Varying a minibinder against a bacterial PepSY domain-containing protein

The binder covers a surface with two parts: the exposed edge of a β-sheet and a neighbouring helical region that carries charged and polar side chains. The target is a bacterial PepSY domain-containing protein, and the binder is a 94-residue miniprotein. All structures and binding effects described here are computed predictions, not laboratory measurements.

Target sequence: MPDRTTLCVGDRIRLLAVPACDLAQREREIAAGNVNPNATATVIERIIANDPIVTIERVDKFGAAWFEVEFAEADGIHYHSLTILDDESWERLDP

Starting binder sequence: PPPPAARARFRAVRAGAGGRVSIQIQLRPGADAEEVADEFVRRLRRFGIEREQIRIVAFGDIKRLEFAAPVRDLAEVLAEVHRDPEVARVHVSV

This is the structural model for those sequences.
Amino acid sequence: MPDRTTLCVGDRIRLLAVPACDLAQREREIAAGNVNPNATATVIERIIANDPIVTIERVDKFGAAWFEVEFAEADGIHYHSLTILDDESWERLDP
Amino acid sequence: PPPPAARARFRAVRAGAGGRVSIQIQLRPGADAEEVADEFVRRLRRFGIEREQIRIVAFGDIKRLEFAAPVRDLAEVLAEVHRDPEVARVHVSV
């Protein structure tokens, strides 16, 4: 069982899936007619398809571990910073 | 030496020197979006971001705040955003 409270800066994790809460929110936004539904679900799908291994860049004072990603787009650079959830959507890679 | 991913995003957006970037903040479930927005105003007003410029999208379980910030202030704005414990996702786009 993944335990985000043991993550440190420099640790690597593999993203396994979009978290269930983000999937549910995207479905809800699509059903409401939102042309730009939940960005988090789309970002995580892109990470998994491209390279599912991300590095913990920061552990904040509240104990949350964060990773970052940038995508080069036709209109510029899109930056995303996401915290790790306490769920089955990821796994830690051994050093 | 480049910082992590942050330096690359600032280089791309600085091409439009007077430009603004779009910022979306997704909050932890159960967060009080109005209270977070009020706190953001206190922290971000010095960058020209007023309460009426923060859009709250409150349908569903994951509430979000949307606003624009001057590209020149992006690093400092993000630093202030990350100080709030209710912030779980930050998405920045040109």

At the start, the binder's fourth strand pairs with the target's sheet, with backbone hydrogen bonds from binder A88, V90 and V92 to target T83, S81 and Y79. A binder loop containing F59, D61 and I62 rests against the helix bearing target Q25 and R28. Each variant adds mutations to the working design, the best so far, and is compared with it. Mutations always refer to the binder.

What does V90I do in the pairing strand? Result: it is predicted to be tolerated, and the working design stays. Isoleucine keeps the backbone bond to target S81 and reaches target W66. Both side chains are β-branched and suit a strand, but the added contact brings no clear gain.

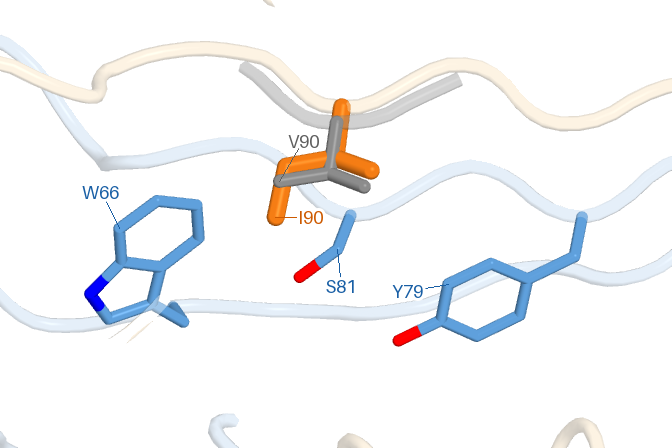
V90I near target W66, Y79 and S81, with the old side chain gray, the new one orange and target residues blue. Dashes in these pictures mark polar contacts in a single prediction; some don't hold up in repeat predictions, and the text doesn't count them.

How does R9I/Q24D, in the first helix and first strand, compare? Result: predicted affinity is essentially unchanged. Binder position 9 trades a salt bridge with target E70 for packing on target Y79, while position 24 loses a faint touch on target A39. The salt bridge appears replaceable.

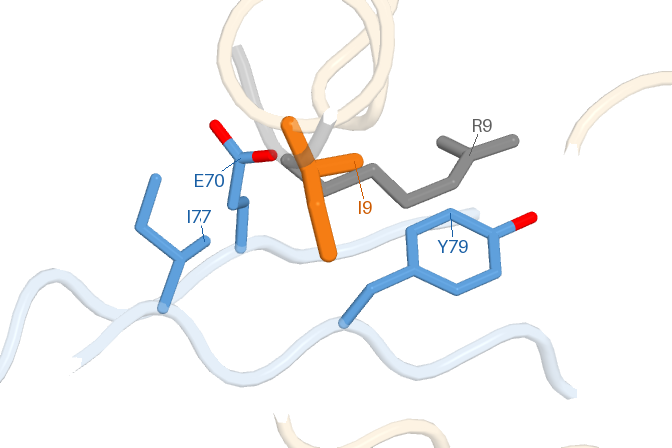
R9I with target E70, I77 and Y79.

What happens with R9H/V90H? Result: the modelled interaction gets weaker. Binder H9 packs on target I77 instead of pairing with E70, and binder H90 keeps its strand bond while packing on target Y79 and S81. Farther away, binder F59, D61 and I62 all lose their backbone bonds to target Q25. That loosened loop may explain the decline, but neither histidine can be singled out.

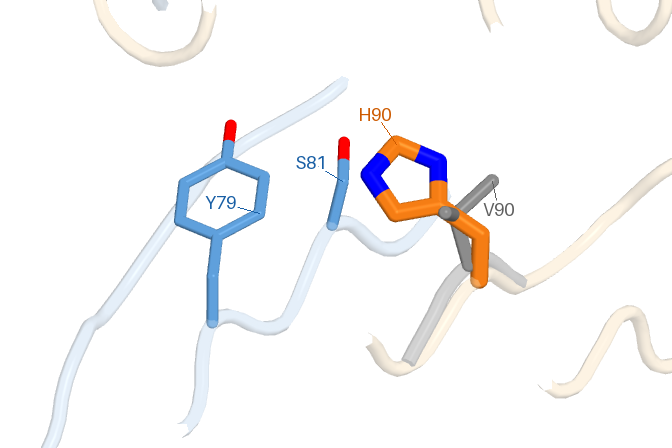
V90H with target Y79 and S81.

What about D61G in the loop? Result: this variant is predicted to bind more weakly. The aspartate makes a salt bridge with target R28 and a backbone bond to target Q25, whereas glycine only grazes them. Binder I62 also leaves target C21. Glycine's flexibility probably unsettles the loop, beyond simply removing a charge.

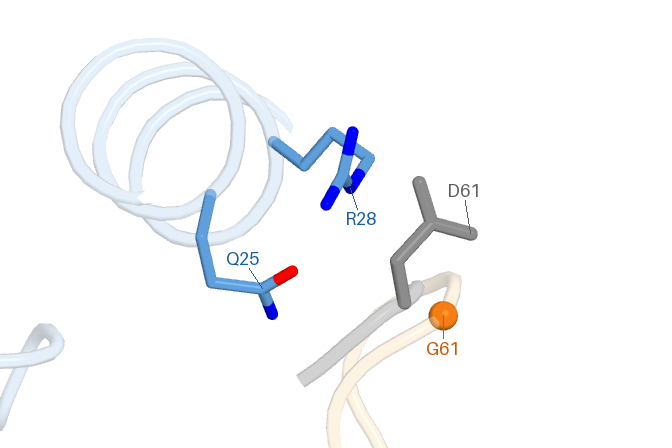
D61G with target Q25 and R28.

Does A12G in the first helix matter? Result: predicted binding holds steady. Neither residue makes lasting contact with the target, so the lost methyl group has no direct role at the interface.

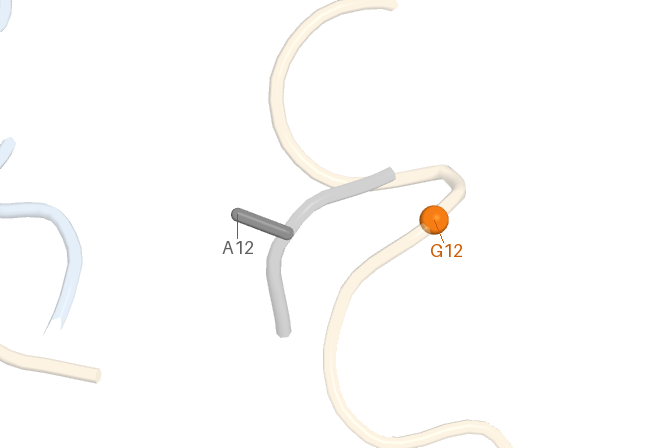
A12G, with the old binder laid onto the new pose and no target residue close enough to draw.

How does F59Y/A88G fare, with one mutation in the loop and one in the pairing strand? Result: it is predicted to be damaging. The tyrosine keeps the packing on target R28 and A32 and adds E29, but its backbone bond moves from target Q25 to R28. Glycine loses the strand bond to target T83. The binder shifts, and its Q26 lets go of target T40. Either mutation could be responsible, although glycine is generally a poor strand former.

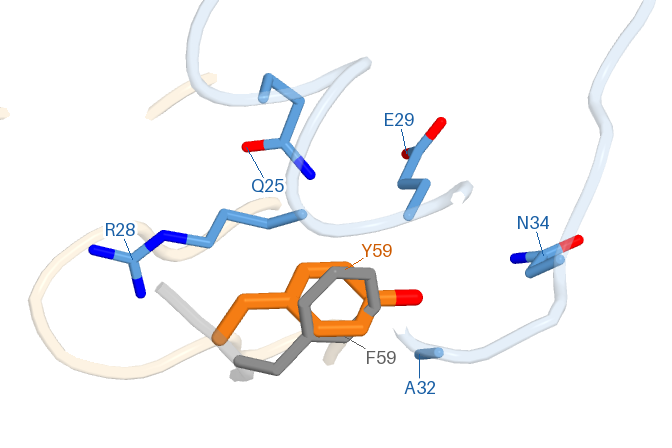
F59Y with target Q25, R28, E29, A32 and N34, the old binder laid onto the new pose.

What follows from S93I, near the end of the pairing strand? Result: the modelled interaction is about as strong as before. Serine and isoleucine both pack on target H78, so this spot seems to accept either a small polar or a larger hydrophobic side chain.

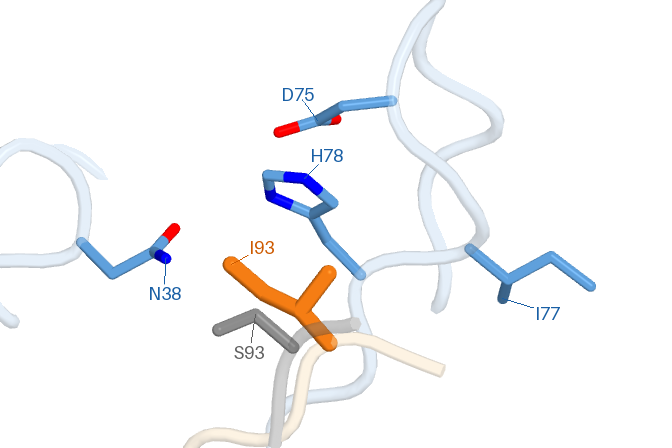
S93I with target N38, D75, I77 and H78.

What is the effect of A8G/D84E? Result: the pair is predicted to be tolerated. Binder position 8, in the first helix, has no steady target contact, and either acid at loop position 84 only brushes target F62. The salt bridge from binder R9 to target E70 disappears, again at no evident cost.

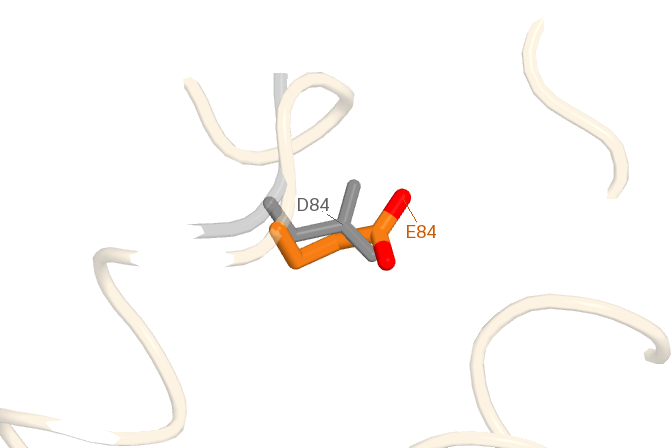
D84E, with no target residue close enough to draw.

What does H91N do in the middle of the pairing strand? Result: predicted affinity decreases sharply. The histidine packs on target A39, T40 and H80 and hydrogen bonds to the last two. Asparagine keeps H80 and touches target N38, but loses A39 and T40. The ring probably bridges the target's sheet and helical region in a way the smaller amide cannot.

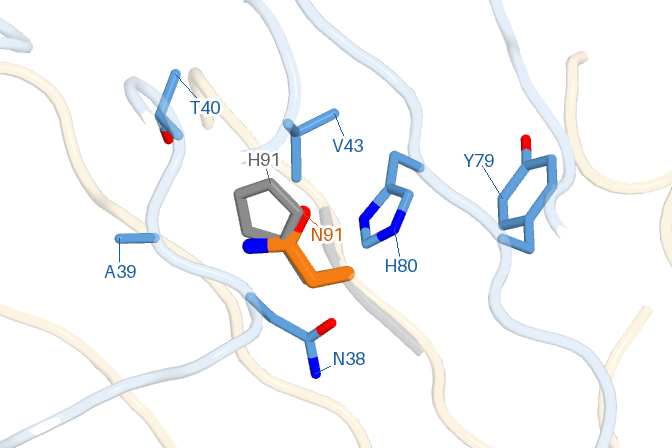
H91N with target N38, A39, T40, V43, Y79 and H80.

How does R7L in the first helix turn out? Result: it is predicted to strengthen binding, and this variant becomes the working design. Neither side chain has steady contact with the target, so direct contacts do not explain the gain. Binder P2 now packs on target Y79, which may reflect better seating of the binder's N-terminal end.

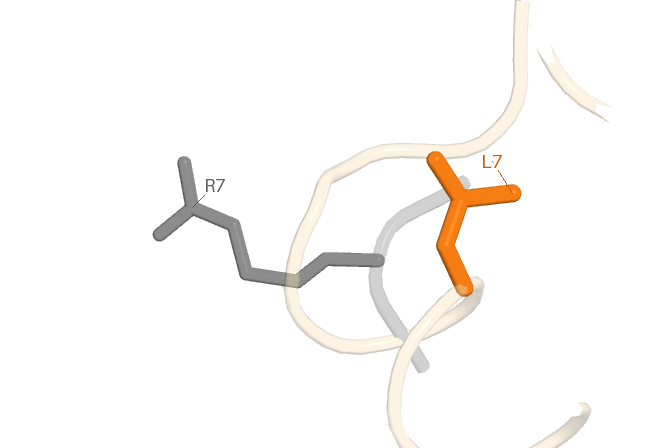
R7L, with no target residue close enough to draw.

With L7 in place, what comes of Q26N/D84Y? Result: there is no clear change in predicted binding. In the binder's first strand, the shorter amide keeps the hydrogen bond to target T40 and adds one to N38. Tyrosine at 84 only skims target F62, as the acids did.

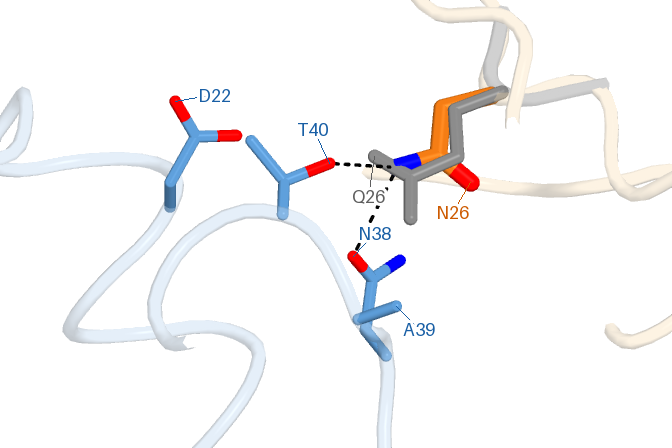
Q26N with target D22, N38, A39 and T40.

What about P1G/D61E? Result: predicted affinity stays level. The N-terminal glycine gains a backbone bond to target E68, while glutamate at 61 loses the salt bridge to target R28. These effects may offset each other, or the damage predicted for D61G may owe more to loop flexibility than to the missing salt bridge.

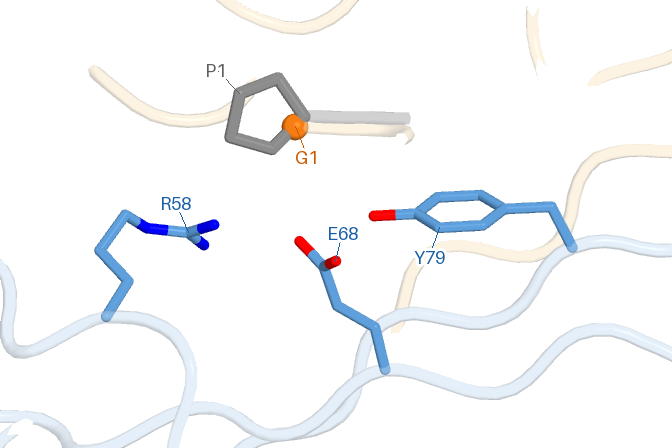
P1G with target R58, E68 and Y79.

How does I62V/V92I compare, in the loop and pairing strand? Result: this variant is predicted to be tolerated. Valine at 62 still packs on target Q25 but loses the backbone bond to it and the contact with target C21. Isoleucine at 92 preserves both the strand bond and the packing with target Y79, as suits a similar hydrophobic side chain.

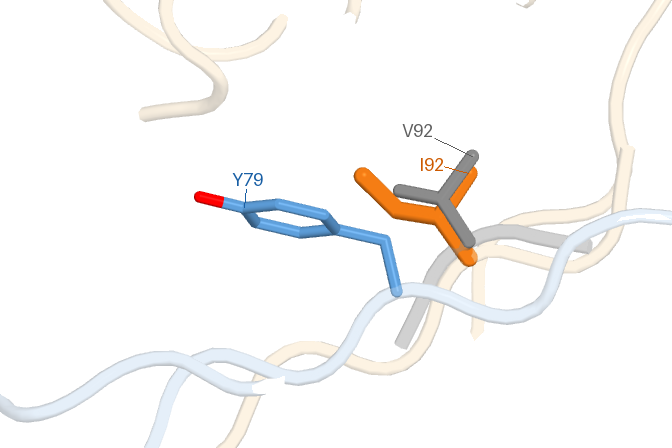
V92I with target Y79.

What happens with P2M/V90I? Result: the variant is predicted to bind more tightly and becomes the working design. Methionine packs on target Y79, as proline did, and isoleucine again reaches target W66. Binder R64 and H91 also gain packing on target N36 and N38, respectively. V90I alone was neutral in the starting design, but P2M is never tried alone, so the gain belongs to the pair on this background.

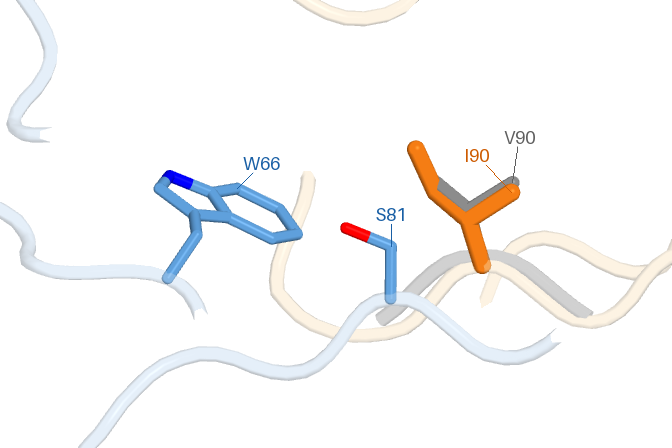
V90I with target W66 and S81.

What does F59D do in the loop? Result: the modelled interaction is much the same. Aspartate keeps the backbone bond to target Q25 and the contact with A32, touches target E29, and replaces packing on target N34 with a hydrogen bond. An aromatic ring seems unnecessary on this largely polar surface.

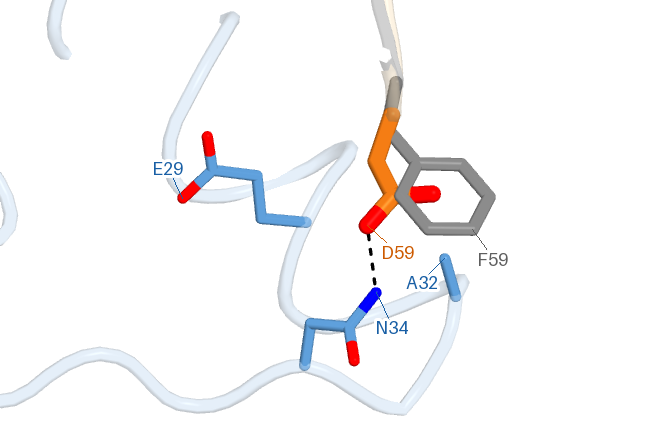
F59D with target E29, A32 and N34.

What is the effect of A6L/V92E, in the first helix and pairing strand? Result: it is predicted to weaken binding greatly. Leucine at 6 loses alanine's faint touch on target E70. Glutamate at 92 keeps the strand bond and packs on target H78 and Y79, but binder M2, R9 and F10 lose their packing on target Y79, E70 and H78, respectively. A charge where valine and isoleucine fit may disturb this cluster, though the bulkier leucine could also displace the helix.

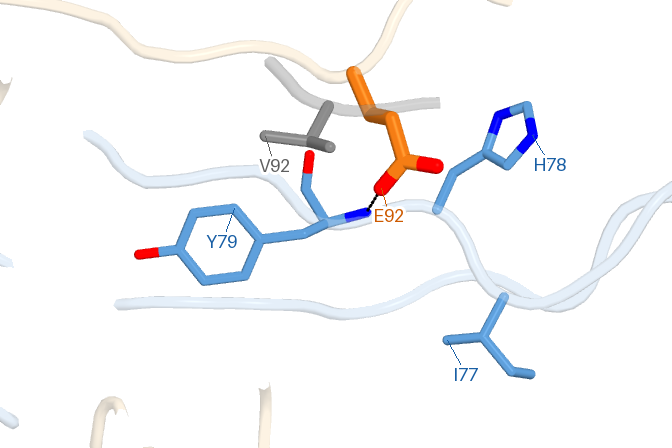
V92E with target I77, H78 and Y79.

The best design overall carries P2M, R7L and V90I. It has a confidently modelled interface and is predicted to bind more tightly than the starting design.

Final binder sequence: PMPPAALARFRAVRAGAGGRVSIQIQLRPGADAEEVADEFVRRLRRFGIEREQIRIVAFGDIKRLEFAAPVRDLAEVLAEVHRDPEVARIHVSV

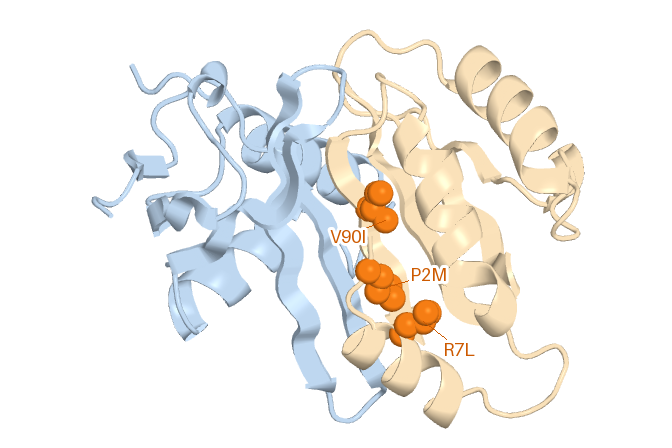
The final complex, with the target pale blue, the binder pale orange and the side chains that differ from the start as orange spheres.

The predictions favor a binder that extends the target's sheet, pairing binder positions 88, 90, 92 and 94 with target T83, S81, Y79 and I77. Valine or isoleucine suits positions 90 and 92. Histidine at 91, reaching target T40 and H80, is the clearest side-chain preference. Hydrophobic groups cover target I77 and Y79, including binder M2, F10 and V13, and leucine is preferred to arginine at 7 despite making no steady contact.

On the helical side, the predictions favor a loop that keeps its backbone against target Q25, with some freedom in the side chains at binder 59 and 62. The salt bridges to target E70 and R28 appear negotiable. They argue against asparagine at 91 and glycine at 61, and against the combinations R9H/V90H, F59Y/A88G and A6L/V92E, each of which puts a polar, charged or flexible residue into the pairing strand.